A minibinder against a Nudix hydrolase domain-containing protein from Bacillales

The starting design was a helical minibinder of 88 residues, modelled with its third and fourth helices against the target, a Nudix hydrolase domain-containing protein from Bacillales.

Starting design: SIWDELYEMVLEIMRRGGDDSEKVARLFRDLMEELARMSARGERVSSLTIIIVAFRLRAGAGLSPEEQRLARRLLKAVLKAHKAAQAQ

Target: MITFGEKIEKIEYTSRPAVYGLFLHPENGKVAVIQTGDGKYFLPGGGIEARETHEECMKREALEEMGTEIDLGPFLGQAQRYFYSTNEYKYYLSQGYFYLCEIVRQISLPLEEDHTLIWLDPLEAEAGLFHEHQGWAVKEALKIHGLSKGESR

Computed backbone of the complex, before any changes:
């Protein structure tokens, strides 16, 4: 299991499963990231709601954050991160499930109006993504597609 | 029904905010009625379904920019309440 953050011995961590999408631009190979109102970068995606499948979760998050219909593609892998939430006073294990995804069409403005879709070079995305396991997922997407800098598929 | 409860929540939020848009109230009534019909047919109503139906109805509603912002806030409130109900 690919793991980030430090696990403190004897602490009971609450799991937080989430699904994230790796979108590679078909013409230039750039990676889609979401910039939130505080300027941080995240992969499109988020926490799985009760009774959601991964596909339902990813499709819902894409509508909320990008206003797009998407197709869920191959599973890239799972990575996790231990952290302490100062807002909730709890220890969490963030469990990220990462998929290659494709945008089918734009159908509306995003529901989250302070979220901006930005296309970054993969090295910029890997370095700039706020959470480490999301940067790892960019590298995994590149390996699976066999993409080189500047090539399109 | 949960859908009737969610509609009453929407009306309460609008009332407290001083919002009196008939178009927005009608949008959410139509939304809850459609979701109730789906539920009555035995269909599972997910957050994804709620957003898709809401976007379709909003496209036909002729909302002003101010009404669109109100509808967005109300939809987020509906999704939050629905998520909480699903966790039980």
């Amino acid at each position: 299991m690919i793991t980030f953050g430090e696990k403190i011995e004897k602490i009971e961590y609450t799991s937080r499963p989430a699904v994230y999408g790796l979108f590679l631009h078909p013409e230039n190979g750039k990676v889609a990231v979401i910039q939130t109102g505080d300027g941080k970068y995240f992969l499109p995606g988020g926490g799985i709601e009760a009774r959601e499948t991964h596909e339902e979760c990813m499709k819902r998050e894409a509508l909320e954050e990008m206003g797009t219909e998407i197709d869920l593609g191959p599973f890239l892998g799972q990575a996790q991160r231990y952290f302490y939430s100062t807002n909730e006073y709890k220890y969490y294990l963030s469990q990220g499930y990462f998929y290659l995804c494709e945008i089918v069409r734009q159908i509306s403005l995003p529901l989250e109006e302070d979220h901006t879709l930005i296309w970054l070079d993969p090295l910029e995305a890997e370095a700039g993504l706020f959470h480490e396991h999301q940067g790892w997922a960019v590298k995994e997407a590149l390996k699976i597609h066999g993409l080189s800098k500047g090539e399109s598929r | 029904s949960i859908w009737d409860e969610l509609y009453e929540m929407v009306l309460e939020i609008m009332r407290r905010g001083g919002d009196d848009s008939e178009k927005v109230a009608r949008l959410f009534r139509d939304l809850m009625e459609e979701l109730a019909r789906m539920s009555a047919r035995g269909e599972r109503v997910s957050s994804l379904t709620i957003i898709i139906v809401a976007f379709r109805l909003r496209a036909g509603a002729g909302l002003s920019p101010e009404e669109q912002r109100l509808a967005r806030r109300l939809l987020k409130a509906v999704l939050k309440a629905h998520k909480a109900a699903q966790a039980q």

Binder helix 3 lay across a helical stretch of the target. Its Ser47 hydrogen-bonded to target Glu49, while its Leu48, Ile51 and Phe55 together covered target Lys59, Arg60, Leu63, Glu64 and the loop residue Ser108. Just ahead of this helix, binder Arg44 formed a salt bridge with target Glu56.

From binder helix 4, Arg72, Leu75 and Lys76 gathered around Leu111 in a target loop, the two basic residues also pairing with target Glu113 and Glu112, respectively. Farther along, binder Lys83 rested against target Glu49. Every structure and binding effect described here was predicted by computation, not measured. Mutations always refer to the binder.

1. The first mutation, p.Ile52Glu, replaced a helix 3 isoleucine that only grazed target Leu63. The design ranked far higher than the start and became the best design so far. Glu52 had the same marginal contact, so the contacts did not explain the gain. One possibility is that a charged side chain suited this position at the rim of the interface better than a hydrophobic one.

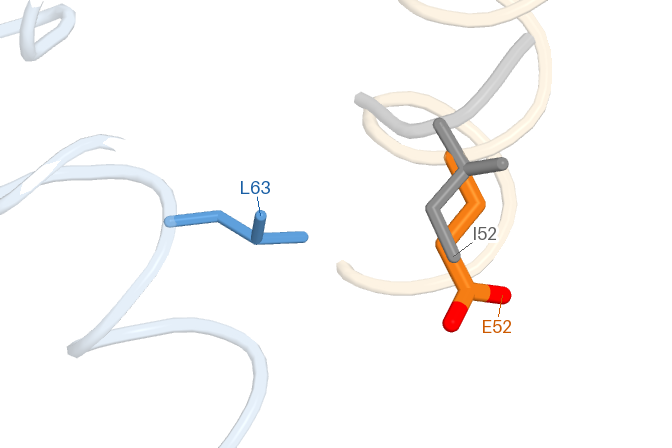
The site of p.Ile52Glu beside target Leu63, with the old side chain in gray, the new one in orange and target residues in blue. Here and below, any dashes link polar atoms that lie close in one sampled model; a bond that most other predictions lack is treated as absent in the text.

2. On helix 4, p.Lys83Glu reversed the charge of the lysine that lay against target Glu49. This was predicted to be damaging relative to the best design so far, and Lys83 stayed. The new glutamate still touched Glu49, bringing two negative charges close together. Repulsion probably contributed, as may the loss of a positive charge beside the acid.

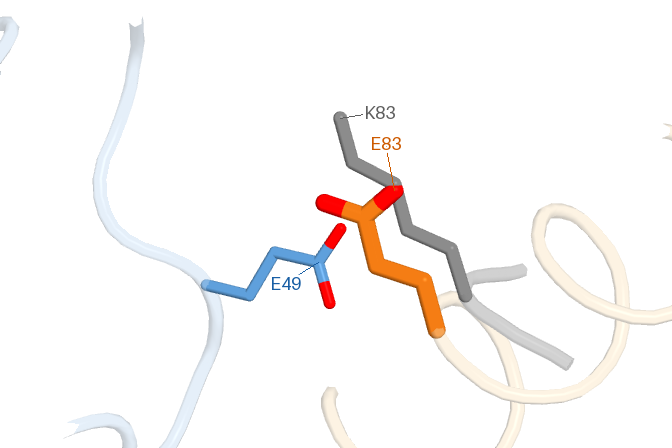
Binder mutation p.Lys83Glu with target Glu49.

3. This design combined p.Ile13Asn and p.Lys76Arg. Ile13, in helix 1, had no lasting contact with the target, whereas Lys76 touched target Leu111 and formed a salt bridge with Glu112. The pair ranked higher, and both mutations were carried forward. Asn13 likewise made no consistent contact. Arg76 hydrogen-bonded to the backbone of target Leu111, lay along Leu111, Glu112 and Glu113, and took over the salt bridge to Glu113 from binder Arg72, which lost touch with that residue. Binder Arg58 also gained a hydrogen bond to the backbone of target Ile107. Arginine's broad guanidinium group can donate several hydrogen bonds and plausibly suited this acidic loop, but neither mutation was tested alone, so the credit cannot be assigned.

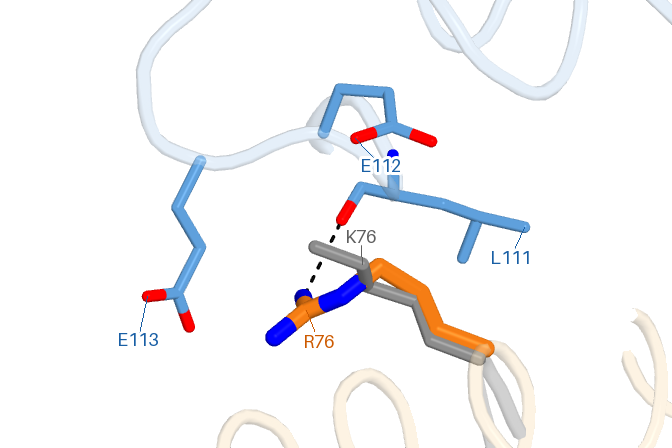
Mutation p.Lys76Arg alongside target Leu111, Glu112 and Glu113.

4. Binder Leu48, which sat against target Glu56, Lys59 and Arg60, was changed by p.Leu48Lys. The design ranked far lower than the best design so far and was dropped. It could not be placed reliably on the target, so its contacts were unknown. Leucine had probably been using the nonpolar stems of those charged side chains, a setting where lysine would have to shed water and sit near two positive residues.

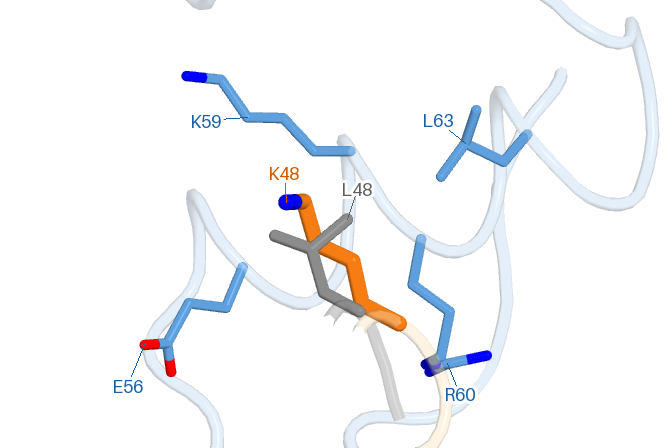
Mutation p.Leu48Lys among target Glu56, Lys59, Arg60 and Leu63.

5. The mutation p.Ser47Tyr put an aromatic ring in place of the serine that hydrogen-bonded to target Glu49 and touched Arg60. It was predicted to be severely damaging, and serine was retained. No dependable bound arrangement emerged. Both residues carry a hydroxyl, but tyrosine holds it much farther from the backbone, so the ring probably could neither fit the space nor reproduce the bond.

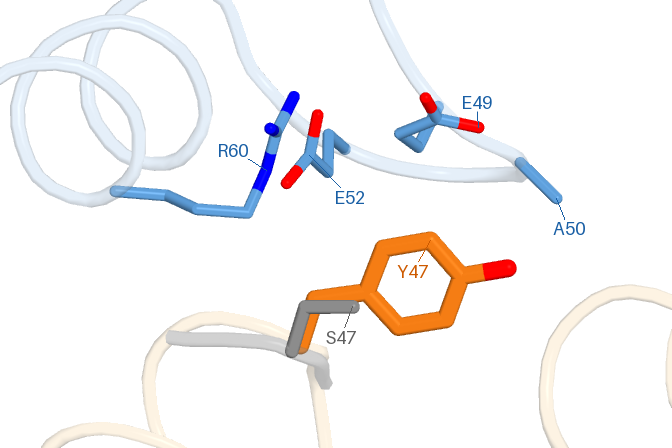
Mutation p.Ser47Tyr with target Glu49, Ala50, Glu52 and Arg60.

6. In helix 3, p.Arg58Met exchanged an arginine that hydrogen-bonded to target Ser108 and to the backbone of Ile107. The change was predicted to be advantageous and joined the best design so far. Met58 made no persistent contact with the target, leaving the gain unexplained by contacts. Methionine may have suited the binder's own fold, or the hydrogen bonds may have been worth little, since polar groups must give up bonds to water to form them.

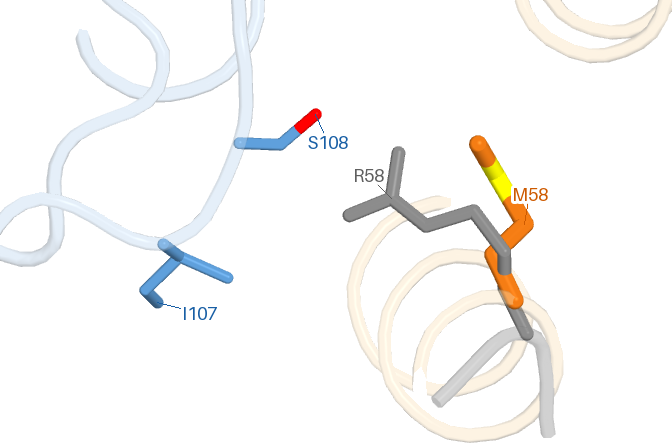
Mutation p.Arg58Met, shown with target Ile107 and Ser108.

7. With p.Leu48Asp, a short acidic side chain replaced the leucine lying against target Glu56, Lys59 and Arg60. The design ranked far lower, so Leu48 remained. The modelling gave no trustworthy placement. Aspartate might seem a match for the target's lysine and arginine, but both signs of charge had now fared badly here, suggesting that the position needed nonpolar surface. Aspartate is also a poor helix former.

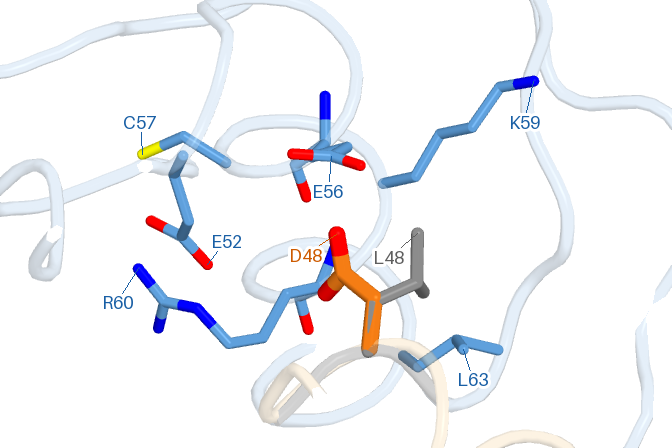
The p.Leu48Asp variant laid onto the earlier design's pose, with target Glu52, Glu56, Cys57, Lys59, Arg60 and Leu63.

8. The mutation p.Leu75Val shortened a helix 4 residue in contact with target Leu111. It was predicted to be tolerated, ranking about level with the best design so far, and was not adopted. Valine still reached Leu111, so either aliphatic side chain apparently supplied enough hydrophobic contact.

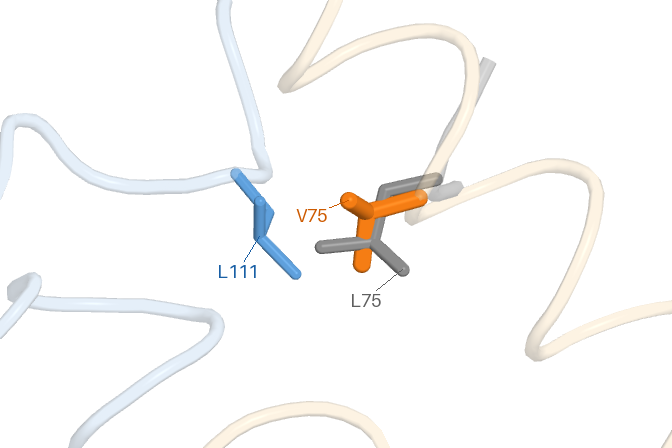
Mutation p.Leu75Val next to target Leu111.

9. Binder Ile51 nestled against target Leu63 and Glu64, and p.Ile51Tyr made it aromatic. The prediction was of a strongly damaging change, which was discarded. Tyr51 touched target Arg60 and Leu111 as well as the original partners. New hydrogen bonds to the target backbone ran from binder Arg44 to Arg51 and from binder Arg72 to Leu109 and Pro110. However, binder Phe55 and Leu75 both lost contact with target Leu111. The bulky ring probably disturbed that hydrophobic cluster, at a cost the added contacts could not repay.

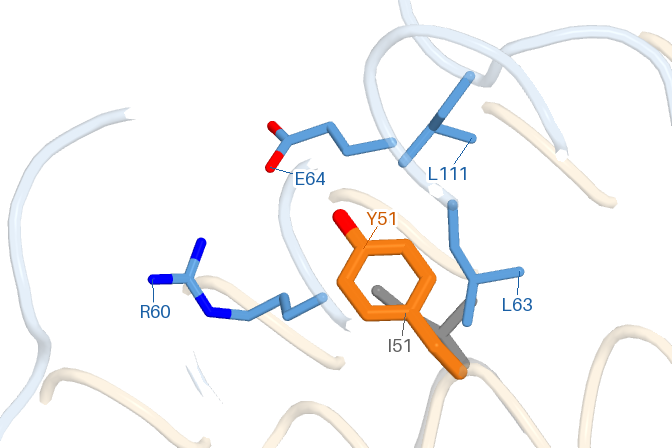
Mutation p.Ile51Tyr with target Arg60, Leu63, Glu64 and Leu111.

10. Two helix 3 mutations came together, p.Leu48Phe and p.Phe55Tyr. Leu48 had met target Glu56, Lys59 and Arg60, while Phe55 had spanned target Leu63, Ile107, Ser108 and Leu111. The design ranked far lower, and neither mutation was kept. Phe48 touched Lys59, Arg60 and Leu63 on the target. Tyr55 hydrogen-bonded to the Leu63 backbone and stayed against Leu63 and Ser108, but lost Ile107 and Leu111. Extra bulk at position 48, the hydroxyl at position 55, or both could have been responsible.

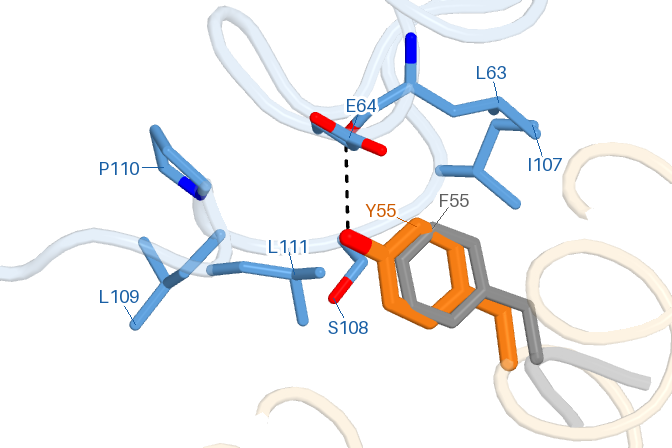
Mutation p.Phe55Tyr with target Leu63, Glu64 and the stretch from Ile107 to Leu111.

11. The mutation p.Ile51Leu swapped the isoleucine on target Leu63 and Glu64 for its isomer. The ranking was essentially unchanged, and the best design so far kept Ile51. Leucine preserved both contacts and also reached target Arg60. Set beside the tyrosine result, this suggested that the site accepted different branching provided the side chain stayed aliphatic and of similar size.

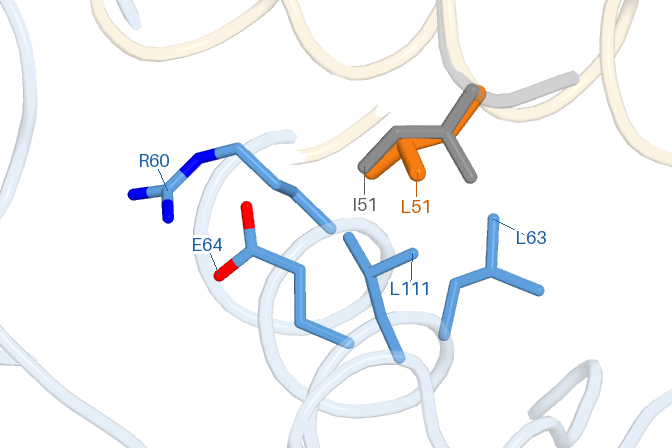
Mutation p.Ile51Leu amid target Arg60, Leu63, Glu64 and Leu111.

12. On helix 4, p.Arg72Trp was paired with p.Leu75Tyr. Arg72 had lain along target Leu109 and Leu111, and Leu75 had also touched Leu111. Together they were predicted to be highly damaging and were set aside. The binder's position on the target was too uncertain to read contacts from. Two large rings may have crowded the target loop, although this design could not separate their effects.

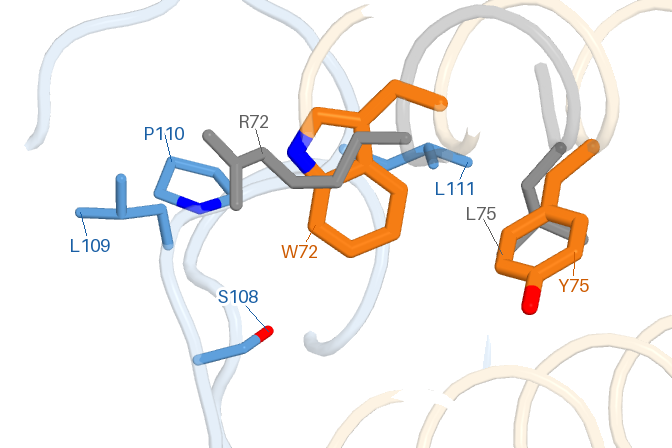
Mutations p.Arg72Trp and p.Leu75Tyr with target Ser108, Leu109, Pro110 and Leu111.

13. In p.Lys83Phe, the lysine beside target Glu49 gave way to an uncharged ring. This design ranked lower and was not carried forward. Phe83 still lay against Glu49, just as glutamate had. Since both replacements kept the contact yet lost ground, lysine's positive charge was probably what mattered, even without a modelled salt bridge.

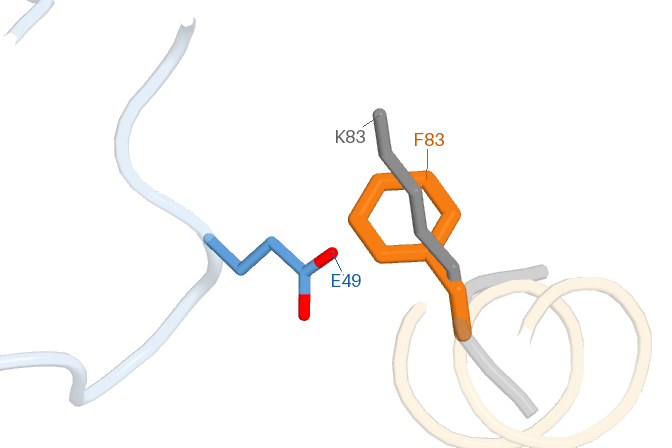
Mutation p.Lys83Phe beside target Glu49.

14. The mutation p.Phe55Ser placed a small polar residue where phenylalanine had contacted target Leu63, Ile107, Ser108 and Leu111. It was predicted to be damaging, and Phe55 stayed. Serine only brushed Ile107 and Ser108 and reached neither leucine. The likely cost was the loss of a hydrophobic bridge between the target's helix and its loop.

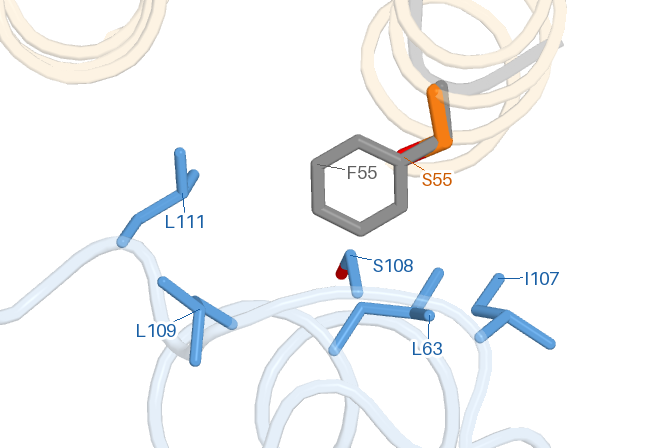
Mutation p.Phe55Ser with target Leu63, Ile107, Ser108, Leu109 and Leu111.

15. Here p.Arg72Trp was made alone, replacing the arginine that ran along target Leu109 and Leu111. The design ranked far lower than the best design so far and was rejected. Trp72 touched target Ser108 and Leu111, while binder Phe55 lost its contact with Leu111. Tryptophan was therefore predicted to be damaging even without p.Leu75Tyr. As with Tyr51, a rigid ring seemed to upset the packing around target Leu111.

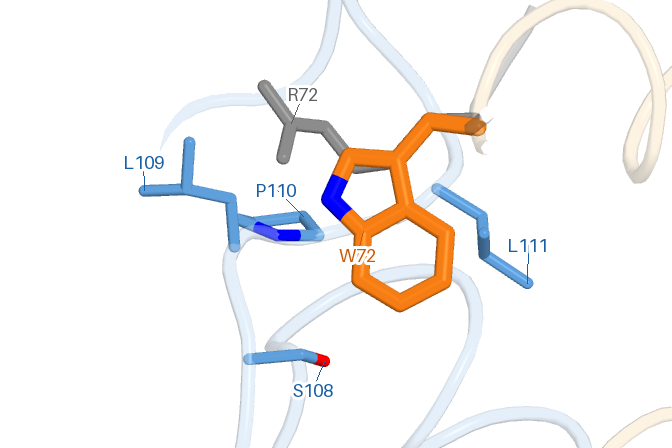
Mutation p.Arg72Trp with target Ser108, Leu109, Pro110 and Leu111.

The best design overall was design 6, carrying p.Ile13Asn, p.Ile52Glu, p.Arg58Met and p.Lys76Arg. It ranked far higher than the start, and its interface was predicted with confidence.

Its sequence: SIWDELYEMVLENMRRGGDDSEKVARLFRDLMEELARMSARGERVSSLTIIEVAFRLMAGAGLSPEEQRLARRLLRAVLKAHKAAQAQ

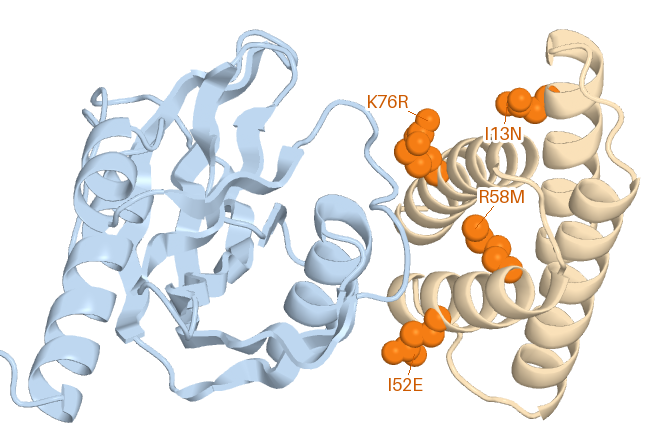
The whole final complex, with the target in pale blue, the binder in pale orange and the side chains that differ from the start as orange spheres.

Against this target, the predictions favored a closely fitted, mostly nonpolar face on binder helix 3. That meant a small hydrogen-bonding serine at position 47, leucine at 48, isoleucine or leucine at 51, and phenylalanine at 55 linking target Leu63 and Leu111. At the margins they preferred Glu52 and Met58, for reasons the contacts did not reveal. Binder Arg44 supplied a salt bridge but was never varied.

On helix 4, they favored arginine at position 72 and leucine or valine at 75 around target Leu111, with basic residues facing the target's acids. These were Lys83 near Glu49 and Arg76 near Glu112 and Glu113, although Arg76 was assessed only together with Asn13. They argued against charge at position 48, large rings at 47, 51 or 72, a small polar residue at 55, and removal of the positive charge at 83. Preserving the hydrophobic fit around target Leu63 and Leu111 appeared to matter more than adding contacts.